Engineer: A loop methionine, with a leucine and a phenylalanine close by, marks this site on our target, a bacterial STAS/SEC14 domain-containing protein.

The target sequence: MKFEEHGIFEVKVEGRLLLVEATGPFNEELINQYQSALKSCINTLQGSSWNQVITLHDMSLFTPEAEQALTHSLIERHNKGLESCGVVIGDVNCKALVSAQMSRCYQKANVKHKYFTTLEEAKAWLG

The starting 64-residue minibinder: SEEEEDEELERQLRALPREFQIMVRLAVGEAQRKGLSPAVVRRKKRRAIRFFRRQLREAEEANQ

Analyst: Nothing here has been made or tested; all structures and binding effects are predictions. The binder's second helix lies across target loops carrying Pro25, Met59 and Leu61, while its third meets Pro64, Glu65 and Leu97.

Engineer: Take R33P/A48L. Binder Arg33 forms a salt bridge with target Glu29, and Ala48 rests on target Pro64. Tighter or looser?

Analyst: Much looser, by prediction, with no dependable pose. Proline lacks the backbone hydrogen a helix needs, and leucine may crowd Pro64. Either could be responsible.

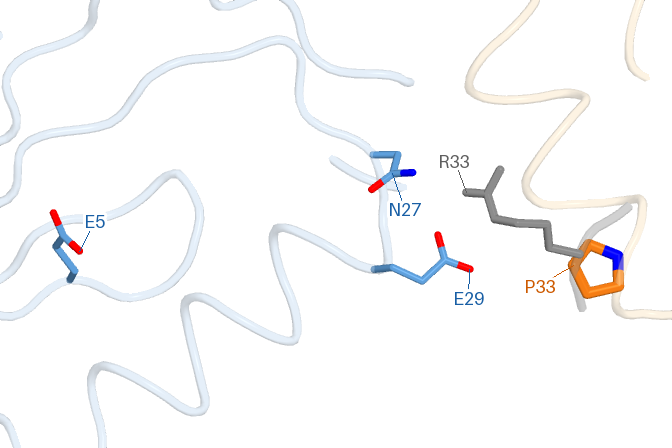
R33P near target Glu5, Asn27 and Glu29, with the old side chain gray, the new one orange and target residues blue. Here and below, any dashes link polar atoms that lie close in one sampled model; a bond that most other predictions lack is treated as absent in the text.

Engineer: R33V/K44P also replaces Arg33, along with Lys44, which pairs with target Glu65. Verdict?

Analyst: Strongly detrimental in the model, and the binder's placement becomes uncertain. Both positive charges facing those glutamates are gone, and proline probably disrupts the third helix.

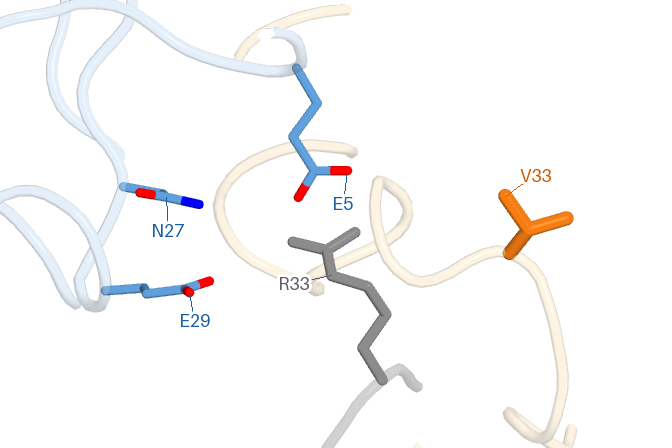
R33V, overlaid on the earlier pose, near target Glu5, Asn27 and Glu29.

Engineer: In E19P/Q55L, Glu19 touches target Met59 and Cys94, and Gln55 touches target Leu97. Is binding worse or better?

Analyst: Predicted better, so this becomes the baseline. Pro19 keeps only Cys94, and binder Met23 loses target Met59, but Leu55 contacts Leu97 and Gln101. Leucine plausibly suits its greasy neighbor, and proline is easier to accommodate near a helix's start. Their contributions can't be separated.

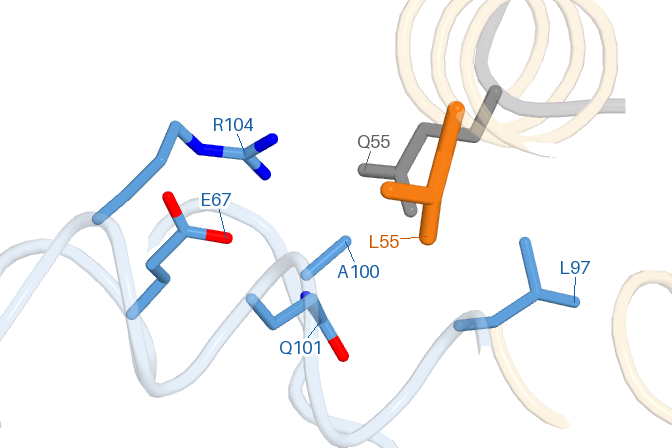
Q55L with target Glu67, Leu97, Ala100, Gln101 and Arg104.

Engineer: K44L/A48G changes the binder residues facing target Glu65 and Pro64. Does it hurt or help?

Analyst: It is expected to hurt badly, and no convincing complex emerges. Leucine cannot form the salt bridge, while glycine removes the methyl against Pro64 and may loosen the helix.

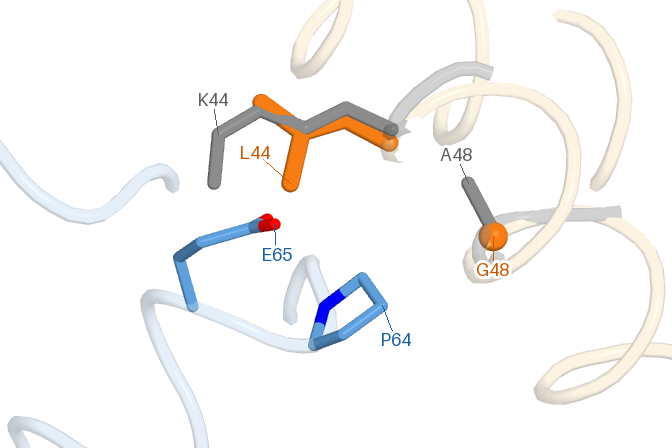
K44L/A48G beside target Pro64 and Glu65.

Engineer: Now P19W/E30N. Pro19 touches target Cys94. Glu30 lies against target Asn27 and Glu28 and hydrogen-bonds to the backbone of Glu28 and Glu29, despite their matching charge. Tighter or looser?

Analyst: Far looser, as computed. Trp19 reaches target Met59 and Cys94, but Asn30 merely rests on Glu29, without those hydrogen bonds. Binder Lys34 loses its salt bridge to Glu28, and Ala48 leaves Pro64. Glutamate's backbone bonds may outweigh its charge repulsion, though tryptophan could share the blame.

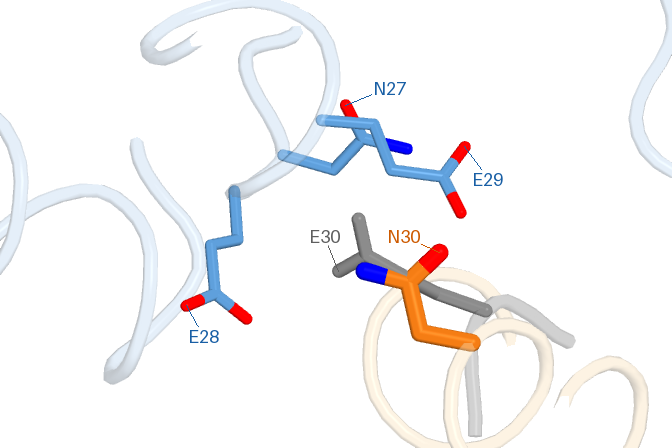
E30N beside target Asn27, Glu28 and Glu29.

Engineer: What is the verdict on M23K/F52N? Met23 nestles among target Pro25, Leu61, Phe62 and Thr63, while Phe52 only grazes Phe62, Thr63 and Pro64.

Analyst: Highly detrimental, the prediction says, with no settled binding mode. Lysine would put a charge in largely nonpolar surroundings, and losing Phe52 might also destabilize the binder.

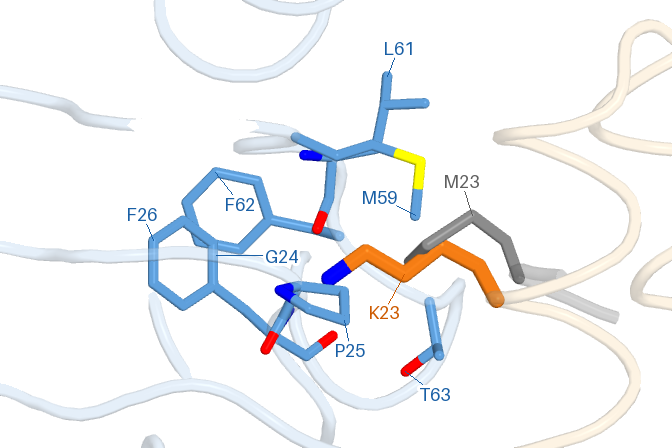
M23K, overlaid on the earlier pose, among target Pro25, Met59, Leu61, Phe62 and Thr63.

Engineer: For L26P/R33Q, Leu26 covers target Pro25, Asn27 and Thr63, and Arg33 now just brushes Asn27 and Glu29. Worse or better?

Analyst: Much worse in the model, which cannot place the binder reliably. I suspect proline, since it replaces a well-packed leucine in mid-helix, but glutamine's effect isn't isolated.

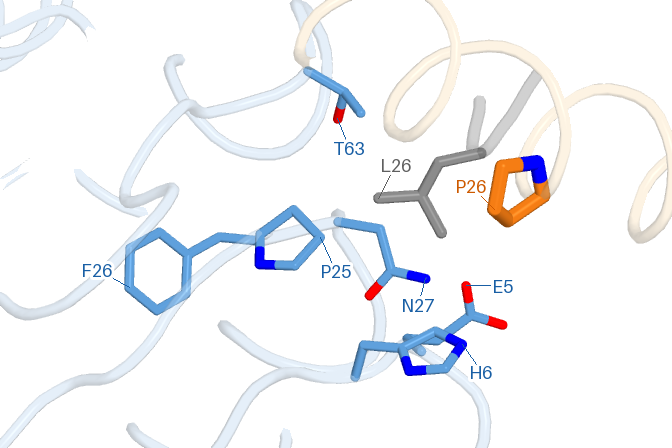
L26P near target Pro25, Asn27 and Thr63.

Engineer: F52E/A59F alters the lightly engaged Phe52 and binder Ala59, which touches target Leu97. Hurt or help?

Analyst: It should hurt greatly, by prediction, and the pose is unresolved. Glutamate puts a charge where a hydrophobic ring sat, and phenylalanine may be too bulky beside Leu97.

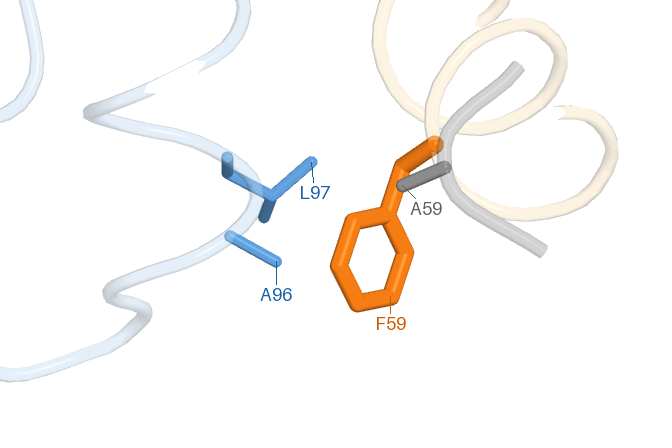
A59F next to target Ala96 and Leu97.

Engineer: In E2G/R54E, neither Glu2 nor Arg54 has a lasting contact with the target. Tighter or looser?

Analyst: Predicted tighter, and both swaps join the baseline. The new residues make no steady contact either. Elsewhere, binder Met23 regains target Met59, Phe51 reaches target Arg104, and Leu55 reaches target Ala100. The helices may settle differently, but direct contacts don't explain the gain.

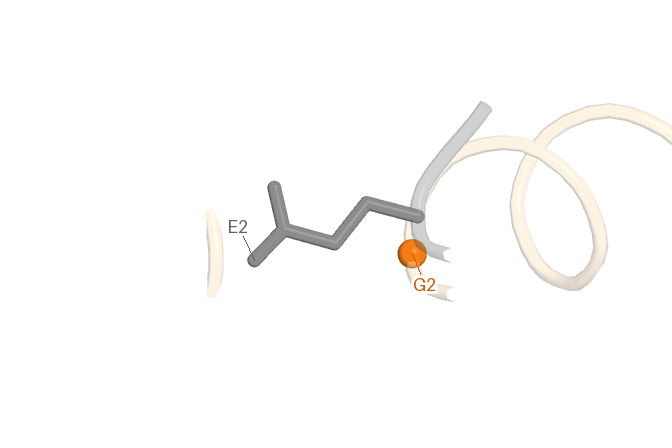
E2G, with no target residue close enough to draw.

Engineer: A48M/A59G replaces the binder alanines against target Pro64 and Leu97. Verdict?

Analyst: Severely detrimental, as modelled, with no trustworthy pose. Methionine may overfill the space at Pro64, while glycine offers Leu97 no side chain. Leucine, glycine and methionine at 48 all appear in weaker designs, though never alone.

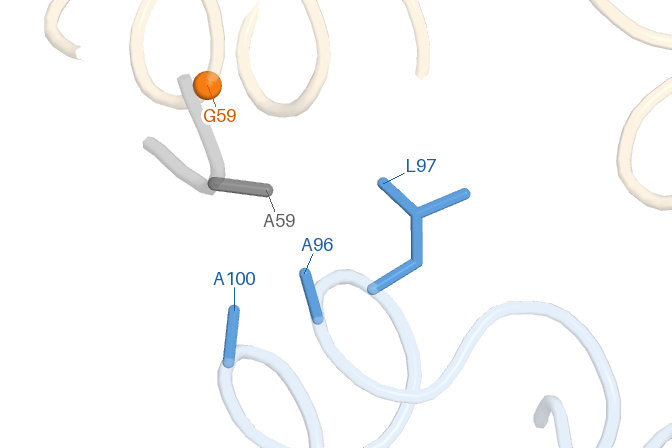
A59G, overlaid on the earlier pose, near target Ala96, Leu97 and Ala100.

Engineer: With F20W/A59R, Phe20 sits against target Leu61 and Leu97, and binder Ala59 shares Leu97. Worse or better?

Analyst: Computed binding is far worse, and the docking is uncertain. Tryptophan may not fit between the leucines, and arginine brings a long, charged side chain to a hydrophobic patch.

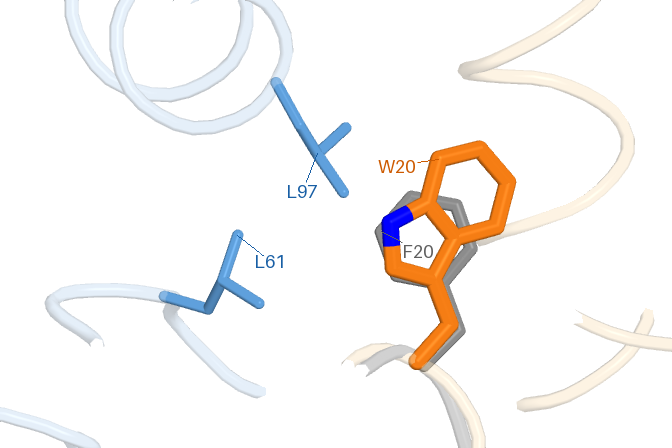
F20W with target Leu61 and Leu97.

Engineer: Next is L55F/A59V. Leu55 currently contacts target Ala100 and Gln101, and binder Ala59 contacts Leu97. Hurt or help?

Analyst: It helps, by prediction, giving a new baseline. Phe55 spans target Leu97, Ala100, Gln101 and Arg104, and Val59 keeps Leu97, although binder Phe51 loses Arg104. The ring probably covers this helix face more fully, with valine adding modest nonpolar bulk. The credit belongs to the pair.

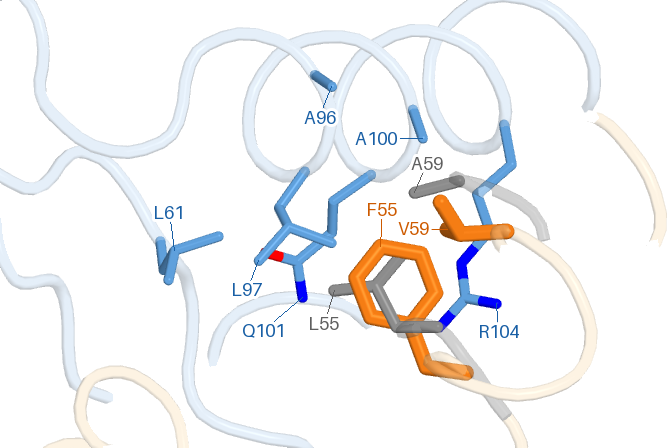
L55F/A59V against target Leu97, Ala100, Gln101 and Arg104.

Engineer: M23E/F55Y changes that ring on the target helix, plus Met23, which contacts target Pro25, Met59, Leu61, Phe62 and Thr63. Tighter or looser?

Analyst: Expected to be much looser, without a credible pose. Burying glutamate, like lysine, would mean stripping water from a charge. Tyrosine's added hydroxyl can't be judged separately.

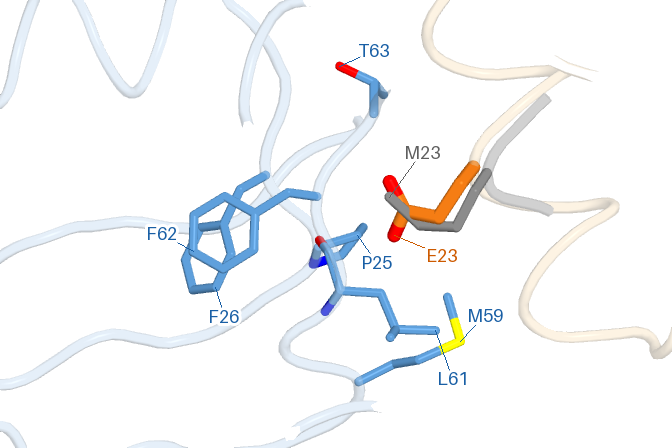
M23E, overlaid on the earlier pose, among target Pro25, Met59, Leu61, Phe62 and Thr63.

Engineer: And the verdict on E30S/F51S? Glu30 now hydrogen-bonds to target Asn27 as well as the Glu28 and Glu29 backbone. Phe51 lies on target Pro64 and Glu67.

Analyst: Very detrimental in the prediction. Ser30 only skims Asn27 and Glu29, Ser51 keeps Pro64 but loses Glu67, and binder Met23 slips off target Met59. Serine seems too short to supply either the hydrogen bonds or the ring's coverage.

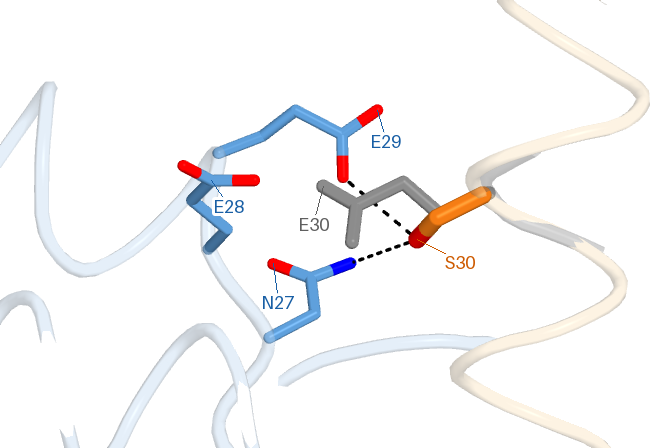
E30S beside target Asn27, Glu28 and Glu29.

Engineer: In A27M/F55H, Ala27 abuts target Thr63, and Phe55 covers the target helix from Leu97 to Arg104. Worse or better?

Analyst: Predicted far worse, with no clear placement. Methionine may need more room than Thr63 allows, and histidine is a smaller, more polar partner for Leu97 and Ala100.

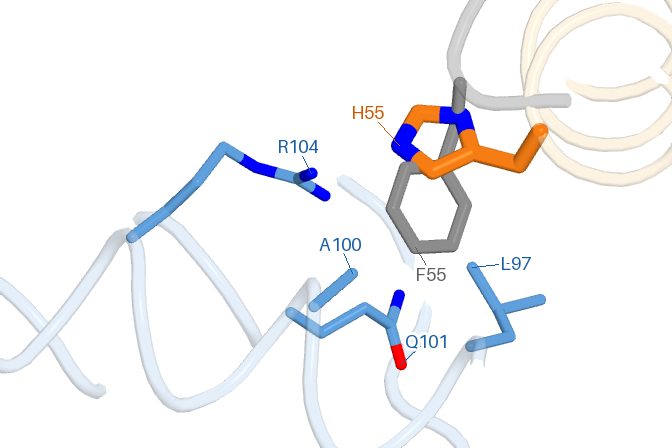
F55H against target Leu97, Ala100, Gln101 and Arg104.

Engineer: Consider I22M/M23Y. Ile22 leans on target Met59, and Met23 occupies the space between target Pro25 and the Met59 loop. Hurt or help?

Analyst: The model says it hurts considerably and finds no reliable arrangement. A rigid tyrosine may not fit where flexible methionine does. With the charged replacements, that suggests both shape and polarity matter at 23, although each came with another swap.

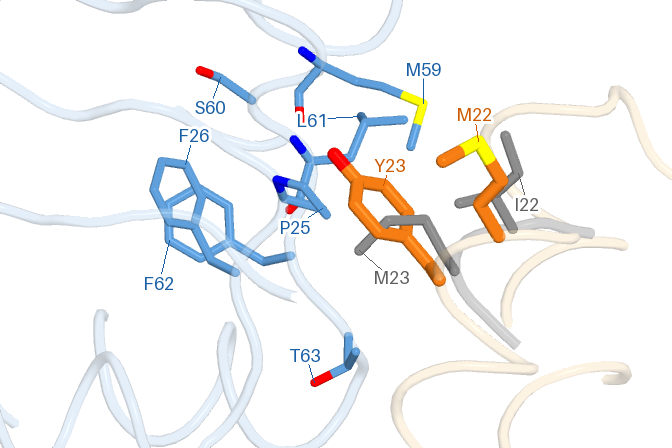
I22M/M23Y, overlaid on the earlier pose, near target Pro25, Met59, Leu61, Phe62 and Thr63.

Engineer: E30K/K44M replaces Glu30, hydrogen-bonded around target Asn27 to Glu29, and Lys44, paired with target Glu65. Tighter or looser?

Analyst: Much looser, by prediction, and the pose is in doubt. Lysine complements the nearby glutamates in charge, but its side chain cannot accept backbone hydrogen bonds. Methionine also forfeits the Glu65 salt bridge, so either loss may matter.

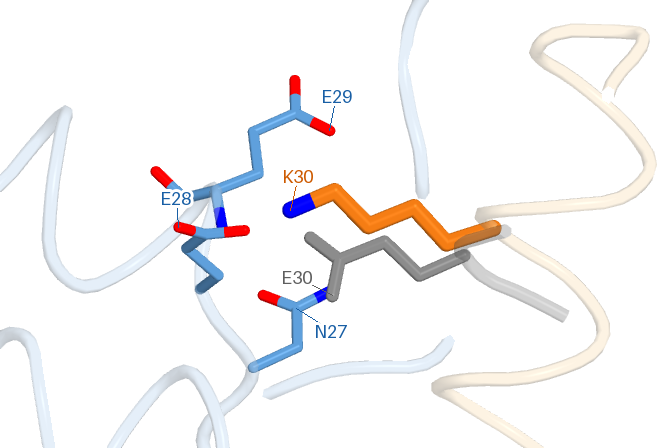
E30K, overlaid on the earlier pose, beside target Asn27, Glu28 and Glu29.

Engineer: Which design comes out best overall?

Analyst: The one carrying E2G/E19P/R54E/L55F/A59V, where Leu55 itself came from the starting glutamine. It is predicted to bind far better than the start, with a confidently modelled interface. In that model, binder Glu58 also pairs with target Arg104, Arg33 rests on target Phe3, and Phe52 on target Pro64.

Its sequence: SGEEEDEELERQLRALPRPFQIMVRLAVGEAQRKGLSPAVVRRKKRRAIRFFREFLREVEEANQ

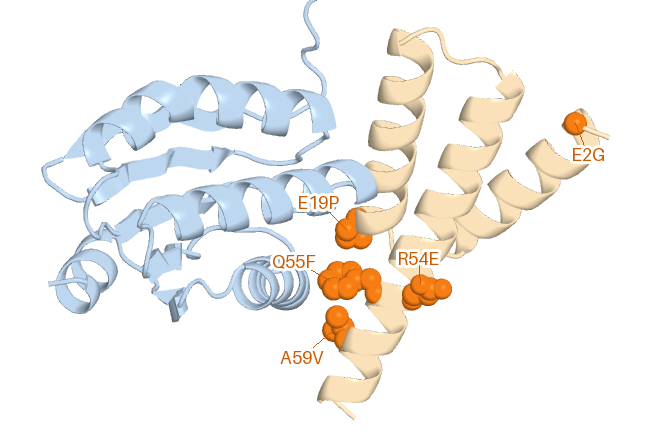
The final complex, with the target pale blue, the binder pale orange and side chains differing from the start as orange spheres.

Engineer: So what does this target want from a binder?

Analyst: The predictions favor a hydrophobic center: flexible Met23 between target Pro25 and the Met59 loop, flanked by binder Phe20, Ile22 and Leu26. On the third helix, they favor Phe51 over target Pro64, and Phe55 with a compact Val59 around target Leu97. Small alanines seem to suit binder positions 27 and 48, facing Thr63 and Pro64.

At the edges, they favor Glu30 accepting hydrogen bonds from the target backbone, with Lys34, Lys44 and Glu58 pairing with target Glu28, Glu65 and Arg104.

Because every swap came paired, the cautions are inferences. The predictions argue against mid-helix prolines, charge or a bulky ring at 23, large side chains at the close contacts of 27, 48 and 59, and giving up the polar contacts at 30 and 44.